# Minibinder mutants against a Knr4/Smi1-like protein

The target is a Knr4/Smi1-like domain-containing protein from Alphaproteobacteria.

Target sequence: MRGKLVGRLAVGKSSDTIGRWTKGYTQSELDRAQRRFGLVFPPDLVALLRRKRPVDGHDWMDDRAIRQALDWPFEGLRKSVEQGQLWWPEWGKLPSSARAREQVLREVVSRAPKLIPLIGHRYLPEQPHEAGNPVFSIFYTDAIYYGANLKDYFEREFTSWNSKPWPSQIKYVPFWSDLVERFAQNRNHT

Starting binder: GLSRREREALRAKARDYFEFYQRYGGDLSFEELIEEQRELMKEKQPQDVQDVFLGSLEEFHRNS

Co-folded model of the target and the binder:
């Protein structure tokens, strides 16, 4: 593990992108993962993962790691609520008890598209159930787009940092795109 | 220079790297980590990329 830190360029053009992919999952493995975790992968994700998978990606055969990754977005938002960093006016008056605050948050997030973990804190929304959904990076309320679609995401994640332009429009995803917009507004205060 | 979205993505890369360091870095000091990254980036990345990435690592360490 230490060797992955020392002597390795963390960002930029590198031949190490060559080793970033390995063989994909079988359809049986993907069917099992979707069934086990109650997810329906968008068609572009299925097509990708059947062909190849990222070496650094979450291992869909590792139950504990996947459940931790699936829990991460909600748990980060819950902690942000408790730290006084997150409450949207449209959720109503801020409840006085932690249990009531968590209940409101859980109801709001349960109506949002589920997030499918890719690498680290990058996620692909399950819905709309179609190709071309954007990839998010979600860390508490620090939410950003990390790719305009799955192909664009992996180009930004794995190839050299060449300041690739973003498209003028990125598909809207309920709740998560709103979180991105609100985070962007808050960053302008610093 | 870097656009807003580019800076945001670069900061997220730094966060991932810092979290990996916190989990798996063992006895590697942050000073050793950051200095090695500075040397590796020195002639391979534009200065604004270095500033955002390394500055983000310093911020995350300071706040950890």
């Amino acid at each position: 593990m230490r060797g992955k830190l020392v002597g390795r360029l963390a960002v930029g053009k590198s031949s190490d992108t060559i080793g970033r992919w390995t063989k994909g999952y079988t359809q049986s493995e993907l069917d099992r993962a979707q069934r086990r975790f109650g997810l329906v992968f968008p068609p572009d994700l299925v097509a990708l993962l059947r062909r190849k998978r990222p070496v650094d990606g979450h291992d869909w055969m590792d139950d504990r790691a996947i459940r931790q990754a699936l829990d991460w977005p909600f748990e980060g938002l819950r902690k942000s609520v408790e730290q006084g960093q997150l409450w949207w006016p449209e959720w109503g008056k801020l409840p006085s008890s932690a249990r009531a605050r968590e209940q409101v948050l859980r109801e709001v997030v349960s109506r949002a598209p589920k997030l499918i973990p890719l690498i680290g804190h990058r996620y692909l929304p399950e819905q709309p159930h179609e190709a071309g959904n954007p990839v998010f990076s979600i860390f508490y309320t620090d939410a950003i787009y990390y790719g305009a679609n799955l192909k664009d995401y992996f180009e930004r994640e794995f190839t050299s940092w060449n300041s690739k332009p973003w498209p003028s429009q990125i598909k809207y995803v309920p709740f998560w795109s709103d979180l991105v917009e609100r985070f962007a507004q808050n960053r302008n205060h610093t | 220079g870097l656009s807003r979205r580019e800076r945001e993505a670069l900061r997220a890369k730094a966060r991932d790297y810092f979290e990996f360091y916190q989990r798996y870095g063992g006895d590697l000091s942050f000073e050793e980590l950051i200095e090695e990254q500075r040397e590796l980036m020195k002639e391979k990345q534009p200065q604004d990329v270095q500033d955002v990435f390394l500055g983000s690592l310093e911020e995350f360490h300071r706040n950890s």

All structures and outcomes here are computed predictions, untested by experiment.

## The charged side chains of helix 1

Is predicted binding better after R11D+L33R, or not? In the starting binder, the first parent, R11 forms a salt bridge with target D142 near target R187, and L33 on helix 2 touches target L5. It is worse, with no reliable pose. Aspartate may repel D142, but either mutation could be responsible.

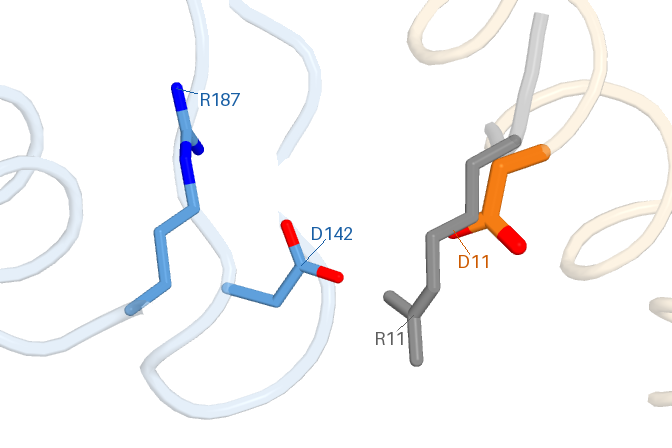
R11D beside target D142 and R187, with the old side chain gray, the new one orange and target residues blue. These views use one predicted model apiece and draw its polar contacts as dashes; the text follows the consensus of the predictions, so the two can differ.

Is binding worse or better with K13N, at a lysine that hydrogen-bonds to the backbone of target E157 and rests on target W161? Worse, in the prediction. The mutant cannot be placed with confidence, perhaps because asparagine is too short to make both contacts.

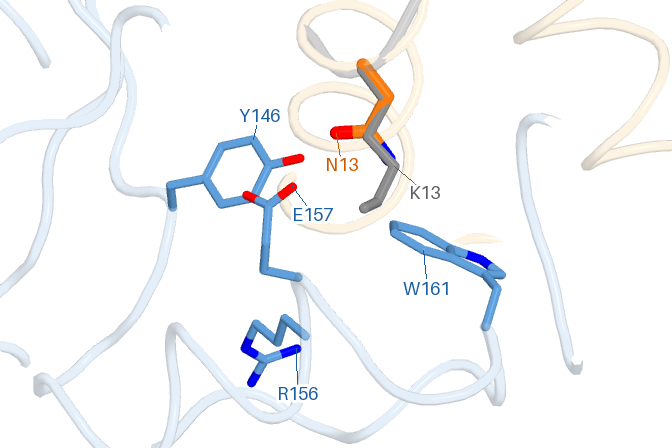
K13N laid onto the parent's pose, with target Y146, R156, E157 and W161.

Would R11H+E19L hurt the binder's grip, given that R11 pairs with target D142 and E19 hydrogen-bonds to target H121? Yes, it is predicted to weaken binding. The pose is uncertain; lost polar contacts may be the cause, but the two effects cannot be separated.

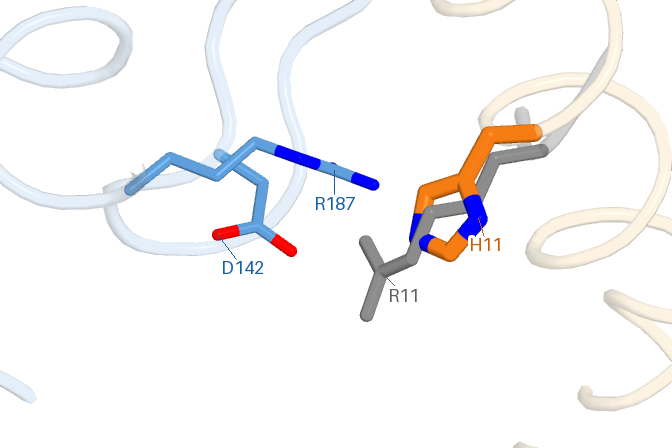
R11H with target D142 and R187.

Does R15E reduce affinity, where the arginine lies against target F139 and pairs with target D142? Yes, predicted affinity falls. No dependable pose emerges, plausibly because glutamate sets a negative charge against D142.

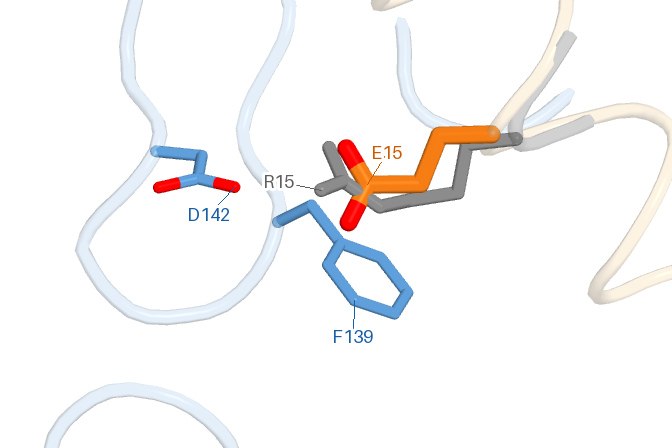
R15E with target F139 and D142.

## Around the target's W161 and W166 loop

Is V49I, at a helix 3 valine touching target W161, going to bind worse? No, it is expected to bind about equally, and the parent stays. Isoleucine also touches W161, so its extra carbon seems to add little.

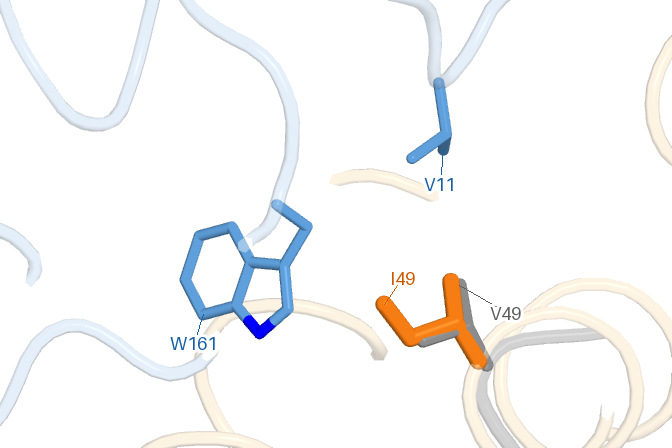
V49I with target V11 and W161.

Is binding better after E6S+L40I, or not? Binder E6 only grazes target W161, S163, K164 and W166, while L40 on helix 2 meets target G7 and L9. Far better, the prediction says, and this mutant becomes the parent. S6 hydrogen-bonds to target W166, I40 contacts target A10, and the pose shifts. Binder L2, E8 and F20 gain target S163, R187 and L9 respectively, while binder Y17 and Y21 leave target L5 and R11 no longer sits near the like charge of target R187. A smaller residue at 6 may let helix 1 seat better, though neither mutation is tested alone.

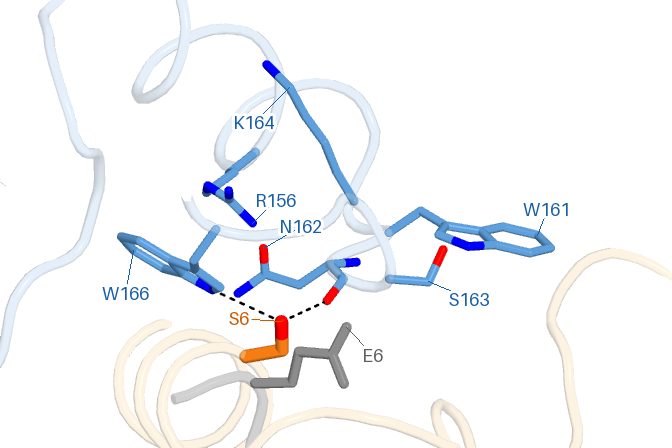
E6S with target R156, W161, N162, S163, K164 and W166.

Would R5M hurt the grip of helix 1, whose R5 lies against target Y145, W166 and I170? No, it improves predicted binding and is carried forward. M5 keeps Y145 and W166, and binder A9 gains target N162, although binder E32 loses a salt bridge to target R2. An uncharged side chain probably suits this aromatic patch.

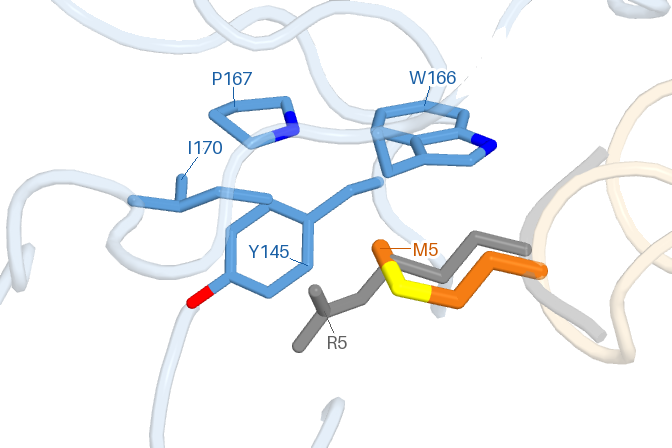
R5M with target Y145, W166, P167 and I170.

Does K13I reduce affinity, where the lysine touches target W161 and holds target E157 by both a backbone hydrogen bond and a salt bridge? Yes, predicted affinity drops sharply. There is no reliable pose, likely because isoleucine's side chain can form neither polar link.

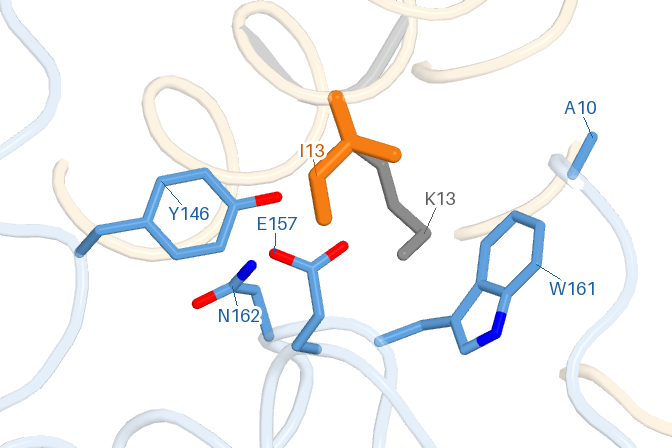
K13I laid onto the parent's pose, with target A10, Y146, E157, W161 and N162.

Is A9V, at a helix 1 alanine touching target Y146 and N162, going to bind worse? No, it is predicted to bind better, and becomes the parent. V9 contacts target Y146 and W166, and binder K13 gains a hydrogen bond to the backbone of target R156, while S6 loses one to target N162. Valine probably fills the space between the two rings more fully.

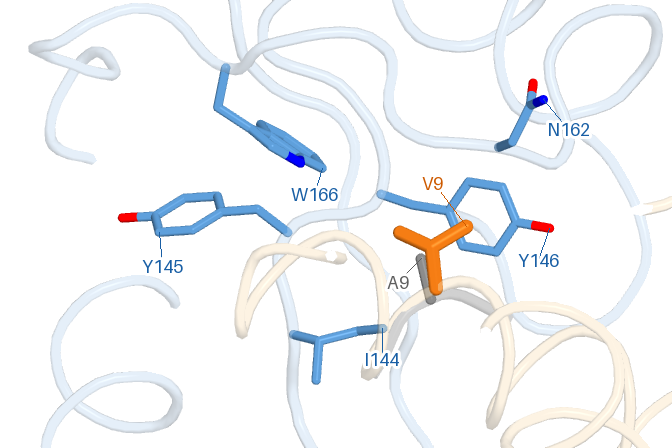
A9V with target I144, Y145, Y146, N162 and W166.

Is binding better after K13L, or not? The parent's lysine bonds to the backbone of target R156 and E157 and leans on target W161. Predicted binding is far worse. Leucine keeps W161, but the hydrogen bonds vanish and the pose shifts. Together with asparagine and isoleucine, this suggests the site needs lysine's reach and charged tip.

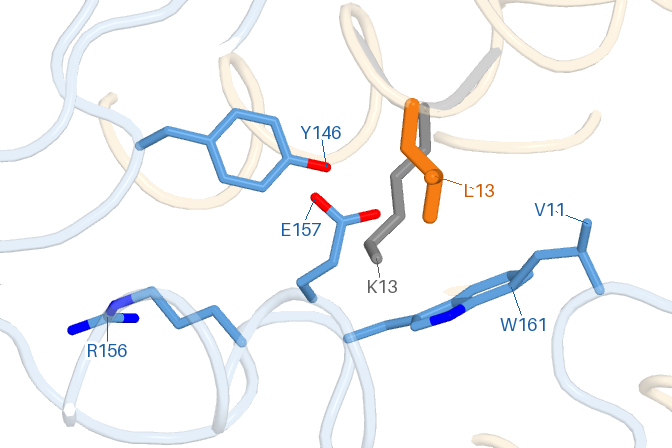
K13L with target V11, Y146, R156, E157 and W161.

Is binding worse or better with Q45Y, at a binder loop residue that just brushes target G12 and W161? Neither; the prediction is about unchanged and the parent stays. Tyrosine meets target V11 and W161. Binder P46 and V49 gain W161 as L10 and K13 lose it, so the changes may cancel.

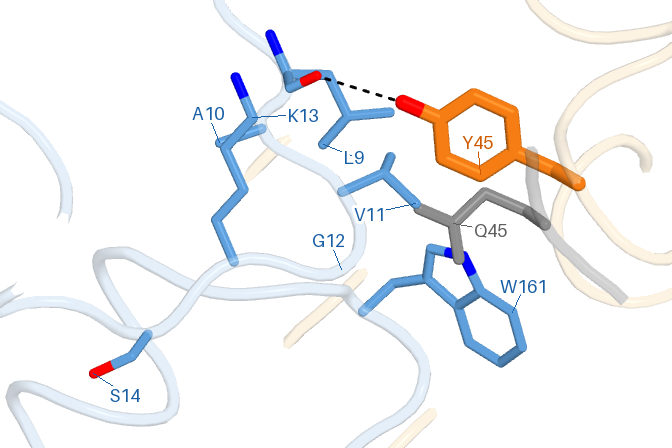
Q45Y with target residues including V11, G12 and W161.

## Along helix 1, from target L5 to the strands

Would L2P+Y17Q hurt the binder's grip, with L2 touching target S163 and Y17 touching target L5 and L9? No, predicted binding holds steady, and the parent is kept. P2 makes no lasting contact and Q17 retains only L9, suggesting that the lost contacts matter little.

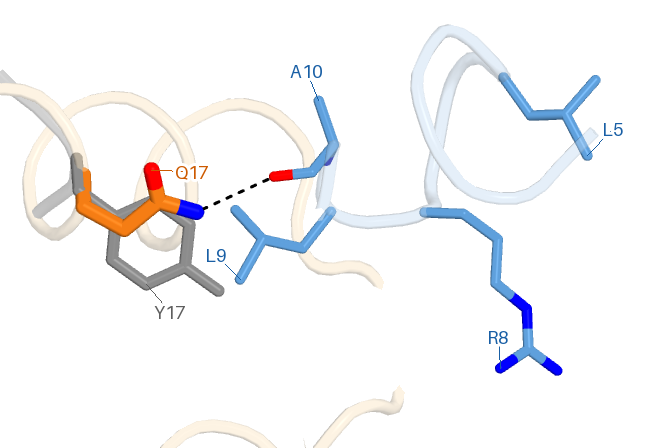
Y17Q with target L5, R8, L9 and A10.

Does V9N+Y17M reduce affinity, where V9 meets target Y146 and W166, and Y17 meets target L5 and L9? Yes, computed affinity falls greatly. N9 keeps Y146 and hydrogen-bonds to the backbone of target Y145 but loses W166; M17 scarcely reaches L5. Since position 17 tolerates glutamine in the previous mutant, a polar residue at 9 is the likelier culprit, though it is not isolated.

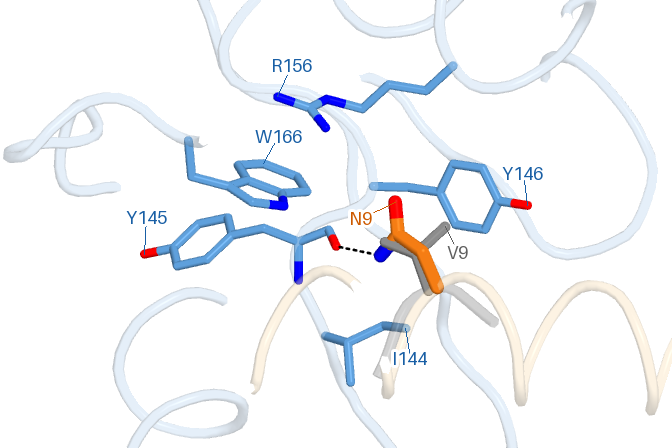
V9N with target I144, Y145, Y146, R156 and W166.

Is M5R+E19L going to bind worse, given that M5 rests on target Y145 and W166 and E19 hydrogen-bonds to target H121? No, about equally in the prediction, so the parent stays. R5 touches both rings and target I170, while L19 turns to target F139. The contacts do not explain why undoing R5M costs nothing here; L19 or the parent's V9 might compensate.

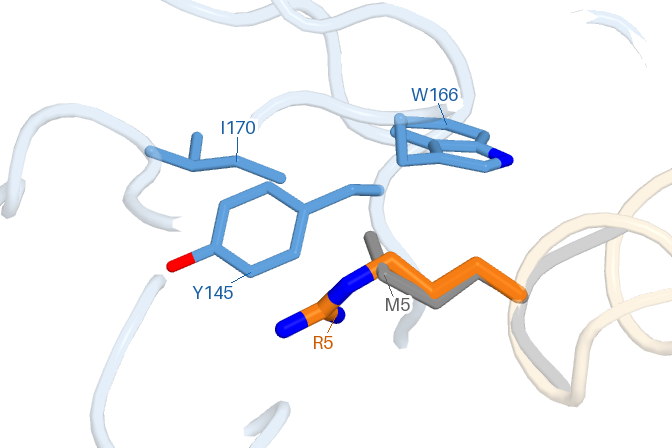
M5R with target Y145, W166 and I170.

Is binding better after E8D+E19L, or not, where E8 contacts target I144 and E19 bonds to target H121? Not better; predicted binding is about the same, and neither mutation is kept. D8 retains I144 and forms a salt bridge with target R187, L19 trades H121 for target F139, and binder M5 trades target Y145 for I170. Gains and losses may balance.

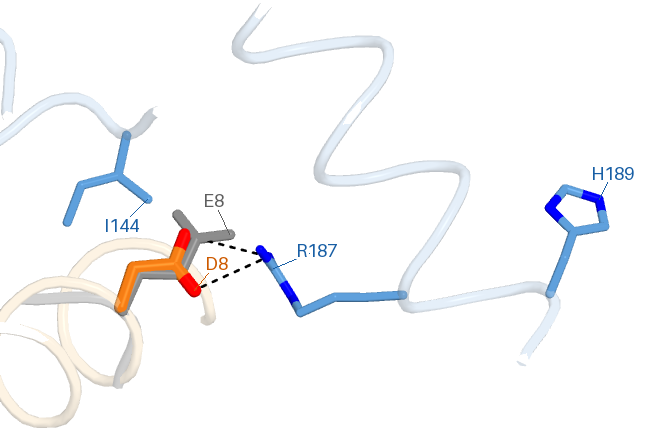
E8D with target I144, R187 and H189.

## The whole interface

The best design carries R5M+E6S+A9V+L40I and is predicted to bind far better than the start, with a confidently modelled interface.

Final binder: GLSRMSREVLRAKARDYFEFYQRYGGDLSFEELIEEQREIMKEKQPQDVQDVFLGSLEEFHRNS

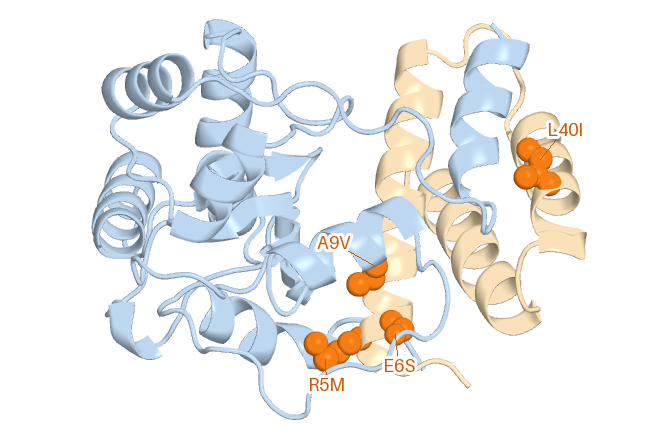
The final complex, with the target pale blue, the binder pale orange and side chains that differ from the start as orange spheres.

What does this target want from a binder? The predictions favor an interface carried by helix 1. Its methionine at 5 and valine at 9 meet target Y145, Y146 and W166, and a small serine at 6 hydrogen-bonds to W166, favored together with isoleucine at 40 on helix 2. Further along, they favor lysine at 13 reaching the backbone of target R156 and E157, and arginine at 15, and probably 11, beside target D142.

Binder positions 2, 8, 17, 19, 45 and 49 each tolerate a substitution in at least one mutant. The predictions argue against acidic side chains facing target D142, shorter or hydrophobic replacements for binder K13 and, less certainly, a polar residue at binder position 9.